# Antibody Fv variants against a Histomonas meleagridis family 20 glycosylhydrolase

The target was a family 20 glycosylhydrolase from Histomonas meleagridis, and the sequence used may represent a single domain. The site consisted mostly of loops, together with a short stretch of strand. All structures and binding outcomes described here were computed, and none was measured.

Target sequence: MLGWKTGETTPEWDKKKWDISSAVKSNGTYEITFKYTHGKHRLDMKDVKITCDGKTQGKDKHEGTAGFHHINNVYRITVDKYKEPVMLKAKLRSDGGNDSNGNILIRKV

Starting Fv: VH: QVQLVQSGGGLVQPGGSLRVSCAASGFTFSGYWMDWVRQAPGKGFEWVGRSFYSPDVDTTEYAASVRGRFTISRHTSEDLLYLELNTVKTEDTAVYFCARDAISYDDGGRPTFALAIWGQGTMVTVSS VL: DIQMTQSPSSVSASVGDRVIITCRASQGIYKNVAWYQQKPGRAPRLLIYDASKLQSGVPSRFSGRGSGTEFTLTINSLQPEDFATYYCQQSFNEVDTFGGGTKVEIK

Structure prediction before any mutation:
Amino acid sequence: MLGWKTGETTPEWDKKKWDISSAVKSNGTYEITFKYTHGKHRLDMKDVKITCDGKTQGKDKHEGTAGFHHINNVYRITVDKYKEPVMLKAKLRSDGGNDSNGNILIRKV
Amino acid sequence: QVQLVQSGGGLVQPGGSLRVSCAASGFTFSGYWMDWVRQAPGKGFEWVGRSFYSPDVDTTEYAASVRGRFTISRHTSEDLLYLELNTVKTEDTAVYFCARDAISYDDGGRPTFALAIWGQGTMVTVSS
Amino acid sequence: DIQMTQSPSSVSASVGDRVIITCRASQGIYKNVAWYQQKPGRAPRLLIYDASKLQSGVPSRFSGRGSGTEFTLTINSLQPEDFATYYCQQSFNEVDTFGGGTKVEIK
Repeated sequence: MLGWKTGETTPEWDKKKWDISSAVKSNGTYEITFKYTHGKHRLDMKDVKITCDGKTQGKDKHEGTAGFHHINNVYRITVDKYKEPVMLKAKLRSDGGNDSNGNILIRKV
Repeated sequence: QVQLVQSGGGLVQPGGSLRVSCAASGFTFSGYWMDWVRQAPGKGFEWVGRSFYSPDVDTTEYAASVRGRFTISRHTSEDLLYLELNTVKTEDTAVYFCARDAISYDDGGRPTFALAIWGQGTMVTVSS
Repeated sequence: DIQMTQSPSSVSASVGDRVIITCRASQGIYKNVAWYQQKPGRAPRLLIYDASKLQSGVPSRFSGRGSGTEFTLTINSLQPEDFATYYCQQSFNEVDTFGGGTKVEIK
């Protein structure tokens, strides 16, 4: 259920959040992938972070893209002080329109 | 010279099928969205569908009016784009245009979309 | 689908006139508008993209502006070759739609 769909993004940056407590159960380093699946408009992301009980965990500060071109869509974030709720937060936009779709994949590395 | 050269078309009876073709000259289709757009006689334009192909991606999208009846496909090594019209209706009568749906991919490292290059158009007439 | 309502449907004008064509979207589409010129029996020609950017090879007497829901194409000092039909187009969502067209005719 983690992802984004046509109509959920616009060409303007907007804050998004997802409860990822089901995927993050302990301290560790997590790989987060914004996997583009279909549509016309690439996804841009920035300010990608994990919070535990509202507190920001390790940082991966790069700005990213997901699409058919210029892919930079993988983040590695270290959780040091695990506590629920665990939230993934990001600013997203879809370049040029709203036709952007993908899945957010999370795994412990 | 970048251009699109169309072929095919003609007369078909309702419920029948035919194919129209679009050939790229001066560029390759890989990495570009290619669109089909139609214009009924004396009327404006209706978008029909689009396709994108690269070694890792092959995707199509269709207008609701043609979904399930029309198919967009490509012959990748020959840079040919096809529109197959099946189960045609009289309201499918139109000039069909192929178009490249991108200005460039160099503007800020991202595509700028508009129908920048058009084929000459191919007439399809559906008549009993 | 996003409707693009274009006005006027036709305009009679003389060489040298300023012509303004309007296109209104049924919802906000930011700057995702292109403008095309079509002469009888020919494929359309792209004039303007991203609401205001002039396509290469298009004369500077053509200009576009707008954002959100209301967009205009302006022809400053109409020339004989500008008598044609003009169309707007949005590609903001997965379904492209065009305006109904504006025929620019000699007065």

Binder residues carry the prefix HC (heavy chain) or LC (light chain), and residues without a prefix belong to the target. Numbering is sequential along each chain and follows no antibody scheme. Each candidate was built on the baseline, the best design up to that point, and compared with it.

## 1. HC Tyr105, HC Phe113 and LC Phe92

Engineered together into the starting design, HC tyrosine 105 to phenylalanine, HC phenylalanine 113 to tyrosine and LC phenylalanine 92 to glycine greatly loosened predicted binding. In the baseline, HC Tyr105 lay against His69 and HC Phe113 against Lys40 and His41. LC Phe92, in CDR-L3, covered Pro11, Gly97 and Asn98 and shared a backbone hydrogen bond with Asn98.

The candidate could not be placed reliably on the target and was discarded. Removing a whole ring at LC 92 was the most drastic change, but its effect could not be separated from the others.

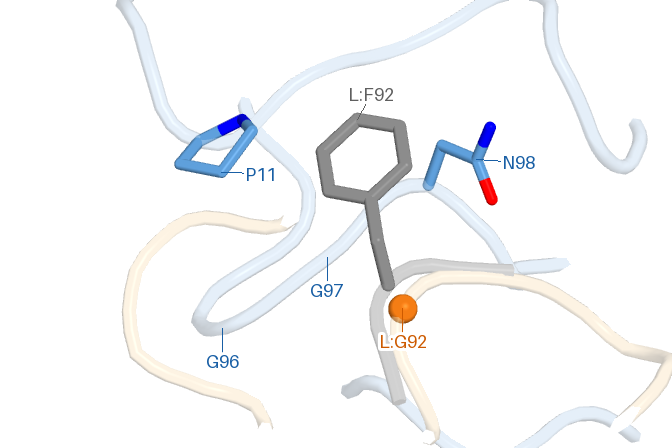
LC phenylalanine 92 to glycine near Pro11, Gly96, Gly97 and Asn98, with the old side chain gray, the new orange and target residues blue. Throughout, dashed lines are the polar contacts of just the one model drawn; the text goes by what most predictions agree on, which may be fewer bonds.

## 2. HC Ile103, HC Tyr105 and LC Lys31

With HC isoleucine 103 to histidine, HC tyrosine 105 to leucine and LC lysine 31 to tyrosine, predicted binding went up. Neither HC 103 nor LC 31 made steady target contact before or after. In CDR-H3, HC Leu105 packed on His69 as the tyrosine had, so this contact did not require a ring.

Elsewhere, HC Ser104 came against Phe68, the LC Asn93 backbone hydrogen-bonded to Lys40, and HC Glu61 no longer lay near the similarly charged Asp99. These shifts may explain the gain, although no single mutation could be credited. All three were carried forward.

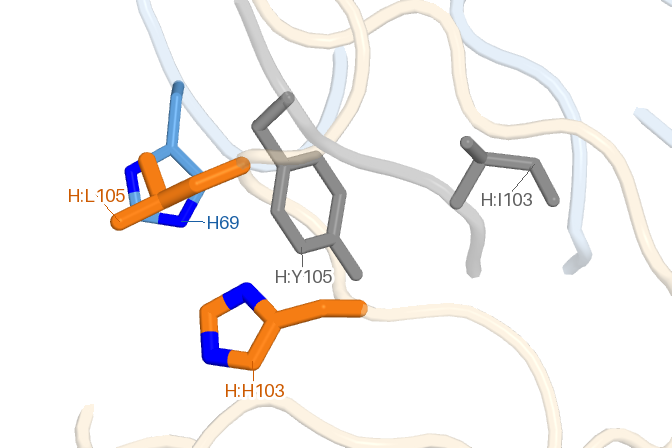
HC tyrosine 105 to leucine and HC isoleucine 103 to histidine, shown with His69.

## 3. HC Phe52

Once HC phenylalanine 52 to methionine was introduced, the Fv became a weaker binder in the model. The CDR-H2 phenylalanine had packed against Phe68, whereas methionine found no steady partner. HC Trp33 gained contact with Gly39, but the LC Ser91 side chain lost its hydrogen bond to Lys40. A flexible chain was probably a poor substitute for a flat ring beside Phe68, and phenylalanine was retained.

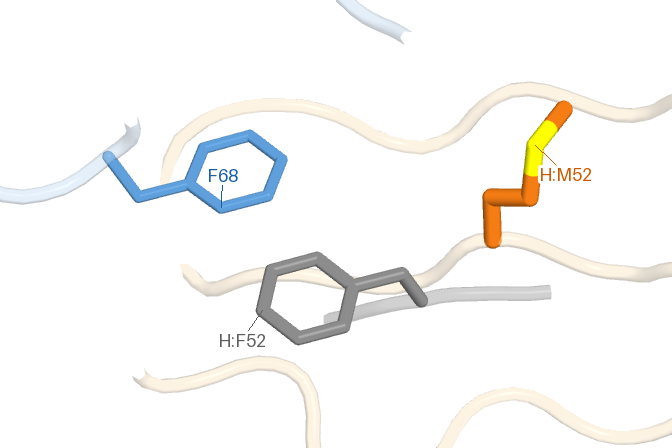
HC phenylalanine 52 to methionine, shown with Phe68.

## 4. HC Arg50, HC Gly108 and LC Phe92

The combined effect of HC arginine 50 to glycine, HC glycine 108 to aspartate and LC phenylalanine 92 to aspartate was to lower predicted affinity sharply. HC Arg50 had packed on Lys40 despite their like charges, the HC Gly108 backbone had hydrogen-bonded to Arg42, and LC Phe92 had covered Pro11, Gly97 and Asn98.

No dependable complex emerged, and the baseline stood. Lost packing or a carboxylate against the nonpolar Pro11 could have contributed, but neither was tested alone.

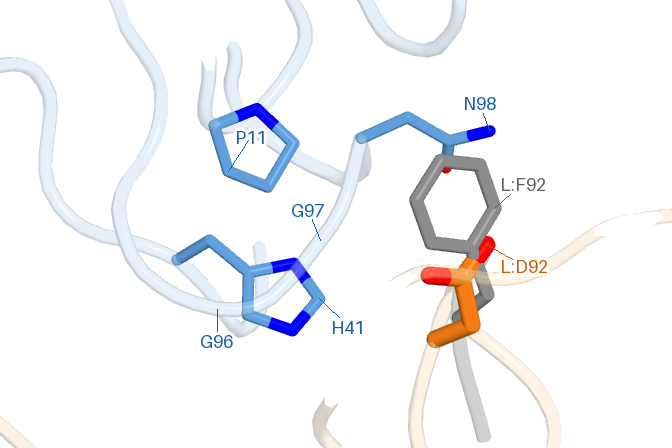
LC phenylalanine 92 to aspartate, shown with Pro11, His41, Gly96, Gly97 and Asn98.

## 5. HC Pro111

Engineered into the baseline, the HC proline 111 to serine mutation roughly preserved predicted binding. Neither residue touched the target consistently, and CDR-H3 apparently did not depend on the rigidity of this proline. With no clear gain, the mutation was not adopted.

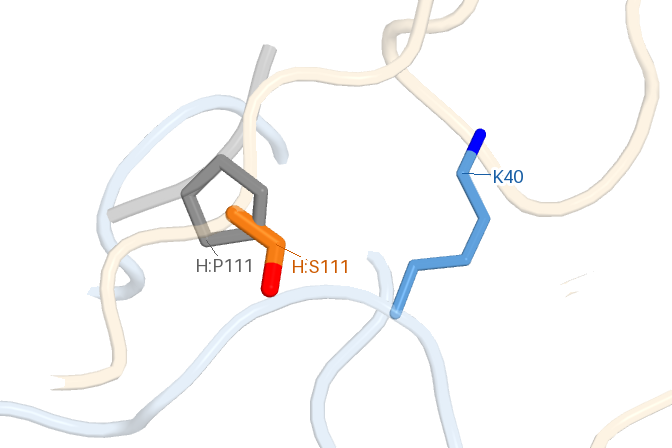
HC proline 111 to serine, shown with Lys40.

## 6. HC Phe52

For HC phenylalanine 52 to threonine, computed binding went down steeply. Threonine did not maintain the contact with Phe68. HC Pro55 met Phe68 and HC Trp33 met Gly39, but packing was lost between HC Val57 and Phe68, HC Arg50 and Lys40, and HC Leu105 and His69. The short, polar side chain probably left a gap that unsettled neighboring loops. The baseline was kept.

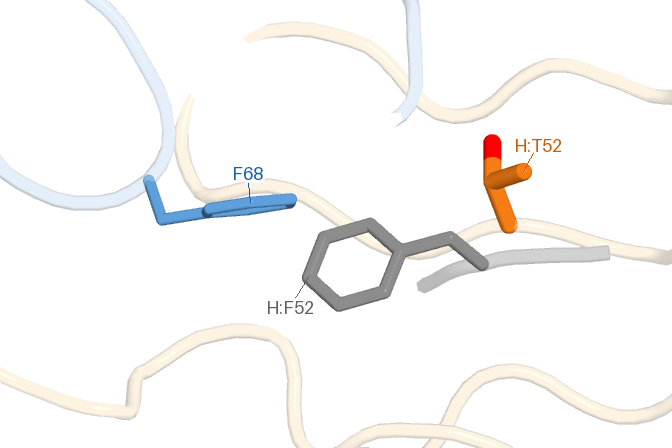
HC phenylalanine 52 to threonine, shown with Phe68.

## 7. HC Phe52, LC Asn32 and LC Ser91

Once HC phenylalanine 52 to arginine, LC asparagine 32 to tyrosine and LC serine 91 to valine were introduced, the Fv was predicted to bind far more weakly. Besides the ring against Phe68, the mutations replaced two small polar side chains: LC Asn32 had hydrogen-bonded to the Gly96 backbone, and LC Ser91 to Lys40. Valine has no hydroxyl to offer, and tyrosine is much bulkier than asparagine. The binding geometry was too uncertain to apportion the loss, and the candidate was dropped.

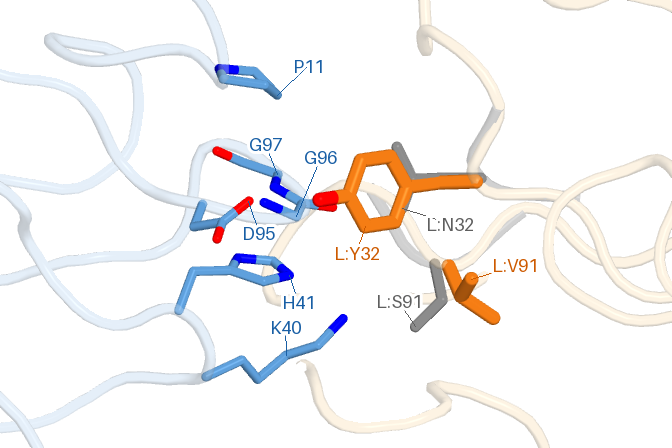
LC asparagine 32 to tyrosine and LC serine 91 to valine, overlaid on the earlier design's pose, with Pro11, Lys40, His41, Asp95, Gly96 and Gly97.

## 8. LC Asn93

The effect of LC asparagine 93 to glutamine was to lower predicted affinity. Both residues hydrogen-bonded to Lys40 through their backbone, and HC Trp33 even gained a hydrogen bond to the Gly39 backbone. The contacts did not explain the decline, and asparagine was retained.

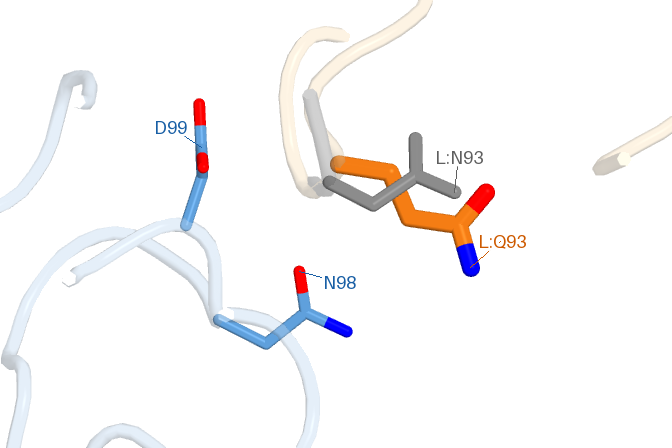
LC asparagine 93 to glutamine, shown with Asn98 and Asp99.

## 9. HC Trp33

Engineered into the baseline, the HC tryptophan 33 to phenylalanine mutation tightened modelled binding. The CDR-H1 tryptophan had packed on Lys40 and Phe68, and phenylalanine kept only the latter. However, HC Val57 gained packing on Tyr36, while HC Thr59 settled against Gly39 and hydrogen-bonded to its backbone. The smaller ring may have let CDR-H2 approach the target strand more closely. This candidate became the baseline.

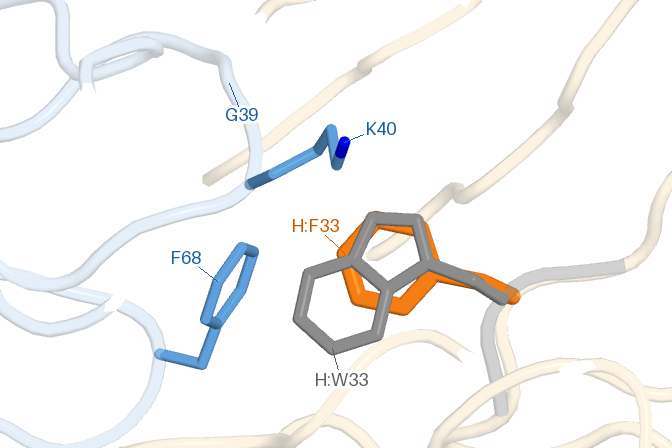
HC tryptophan 33 to phenylalanine, shown with Gly39, Lys40 and Phe68.

## 10. HC Phe52, HC Asp58 and LC Glu94

With HC phenylalanine 52 to methionine, HC aspartate 58 to tryptophan and LC glutamate 94 to serine, predicted binding went down markedly. Methionine did retain contact with Phe68 this time, and LC Ser94 lay against Asp99 as the glutamate had. HC Asp58 had only grazed Thr37 and His38, and tryptophan made no lasting contact.

HC Thr59 gained packing on His38 but lost its hydrogen bond to Gly39, and HC Val57 left both Tyr36 and Phe68. A disturbed CDR-H2 was thus a plausible cause, though no mutation was isolated on this baseline. None was kept.

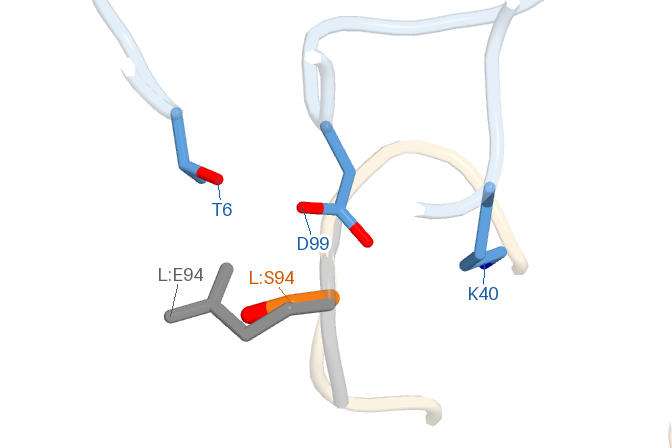
LC glutamate 94 to serine, shown with Thr6, Lys40 and Asp99.

## 11. HC Asp106

Once HC aspartate 106 to tyrosine was introduced, the Fv became a weaker predicted binder. Aspartate had made no steady contact, and tyrosine only brushed His69. The HC Leu105 backbone gained a hydrogen bond to His69, but HC Ser104 left Phe68 and HC Gly108 lost its bond to Arg42. One like-charge pairing disappeared (HC Arg110 with Arg42) as another appeared (LC Glu94 with Asp99). The aspartate may have supported the shape of CDR-H3, and it was retained.

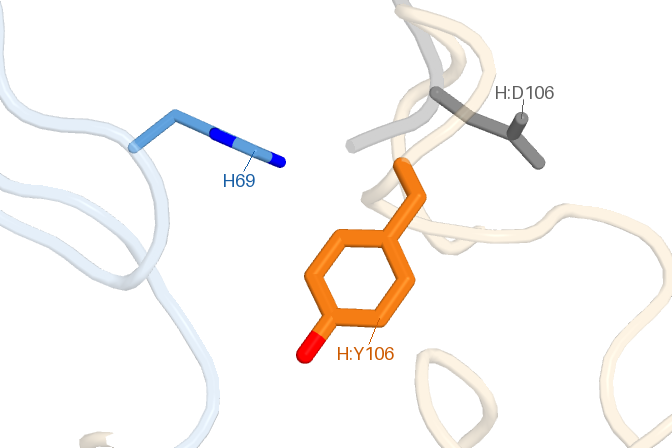
HC aspartate 106 to tyrosine near His69, with the old binder overlaid on the new pose.

## 12. HC Phe113

The effect of HC phenylalanine 113 to serine was to reduce computed affinity. The ring had packed on Lys40 and His41, which serine scarcely reached, and HC Arg110 also lost its packing on Arg42. A broad nonpolar face probably suited the lysine's hydrocarbon stem and the histidine ring. The baseline was unchanged.

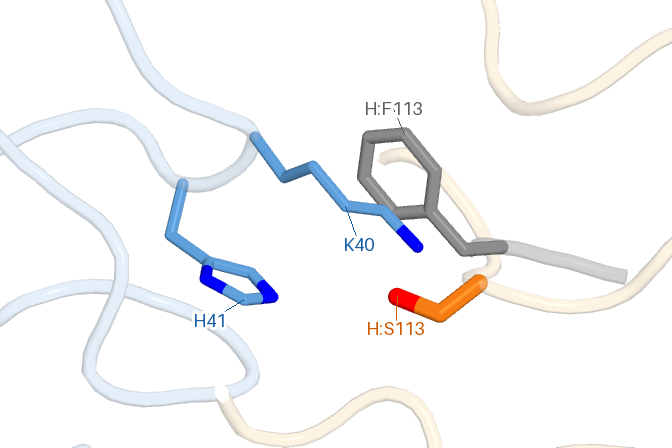
HC phenylalanine 113 to serine, shown with Lys40 and His41.

## 13. HC Gly109

Engineered into the baseline, the HC glycine 109 to lysine mutation loosened predicted binding. Glycine had made only marginal contact with Arg42, whereas lysine formed a backbone hydrogen bond to it. However, HC Arg110 moved off Arg42 and HC Leu105 lost its packing on Phe68. The loop may have needed glycine's flexibility, or the added positive charge may have been unfavorable near Arg42. Glycine was kept.

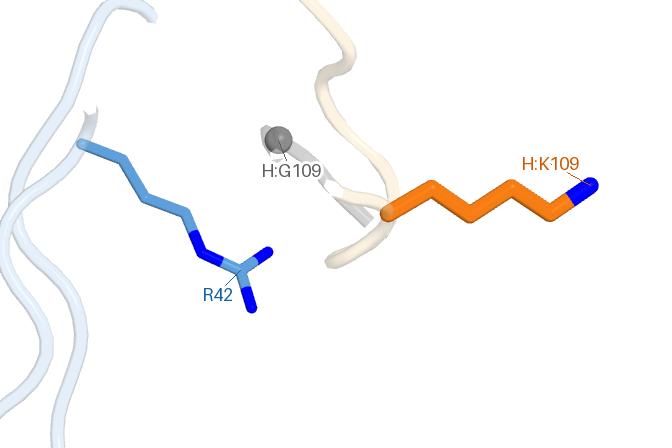
HC glycine 109 to lysine near Arg42, with the old binder overlaid on the new pose.

## 14. LC Tyr30

For LC tyrosine 30 to valine, predicted binding fell substantially. The CDR-L1 tyrosine had spanned Pro11 and Glu12, while valine reached only Pro11. Aromatic rings pack well on proline, and the shorter side chain probably covered too little of this loop. The mutation was not adopted.

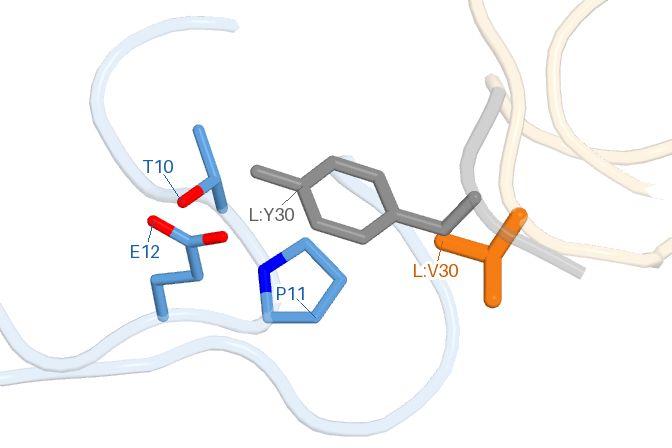
LC tyrosine 30 to valine, shown with Thr10, Pro11 and Glu12.

## Final design and preferences of the site

The best design was candidate 9, carrying HC Phe33, HC His103, HC Leu105 and LC Tyr31. It was predicted to bind far better than the starting Fv, with moderate confidence in the modelled interface.

Final Fv: VH: QVQLVQSGGGLVQPGGSLRVSCAASGFTFSGYFMDWVRQAPGKGFEWVGRSFYSPDVDTTEYAASVRGRFTISRHTSEDLLYLELNTVKTEDTAVYFCARDAHSLDDGGRPTFALAIWGQGTMVTVSS VL: DIQMTQSPSSVSASVGDRVIITCRASQGIYYNVAWYQQKPGRAPRLLIYDASKLQSGVPSRFSGRGSGTEFTLTINSLQPEDFATYYCQQSFNEVDTFGGGTKVEIK

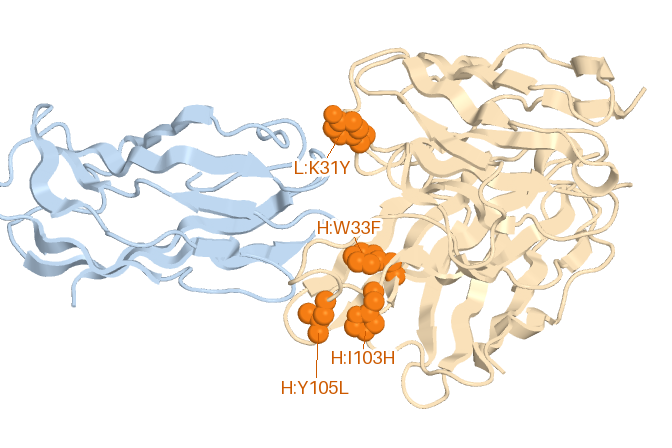
The final complex, with the target pale blue, the binder pale orange and side chains differing from the start as orange spheres.

The predictions favored aromatic side chains at three patches: HC Phe52 and HC Phe33 against Phe68, HC Phe113 against Lys40 and His41, and LC Tyr30 across Pro11 and Glu12. LC Phe92 also covered Pro11, although it was only replaced alongside other mutations. Larger was not always better, since phenylalanine outperformed tryptophan at HC 33 and leucine sufficed against His69.

Polar contacts completed the modelled interface, though their individual contributions were not established. Lys40 formed a salt bridge with LC Asp96 and hydrogen bonds with LC Ser91 and the LC Asn93 backbone. HC Arg110 paired with Asp95, while HC Thr59 and LC Asn32 bonded to the backbones of Gly39 and Gly96.

The predictions disfavored nonaromatic replacements at HC 52, small side chains at HC 113 and LC 30, tyrosine at HC 106, lysine at HC 109 and glutamine at LC 93. Overall, they favored preserving the loop arrangement, since a new hydrogen bond did not compensate when packing was lost nearby.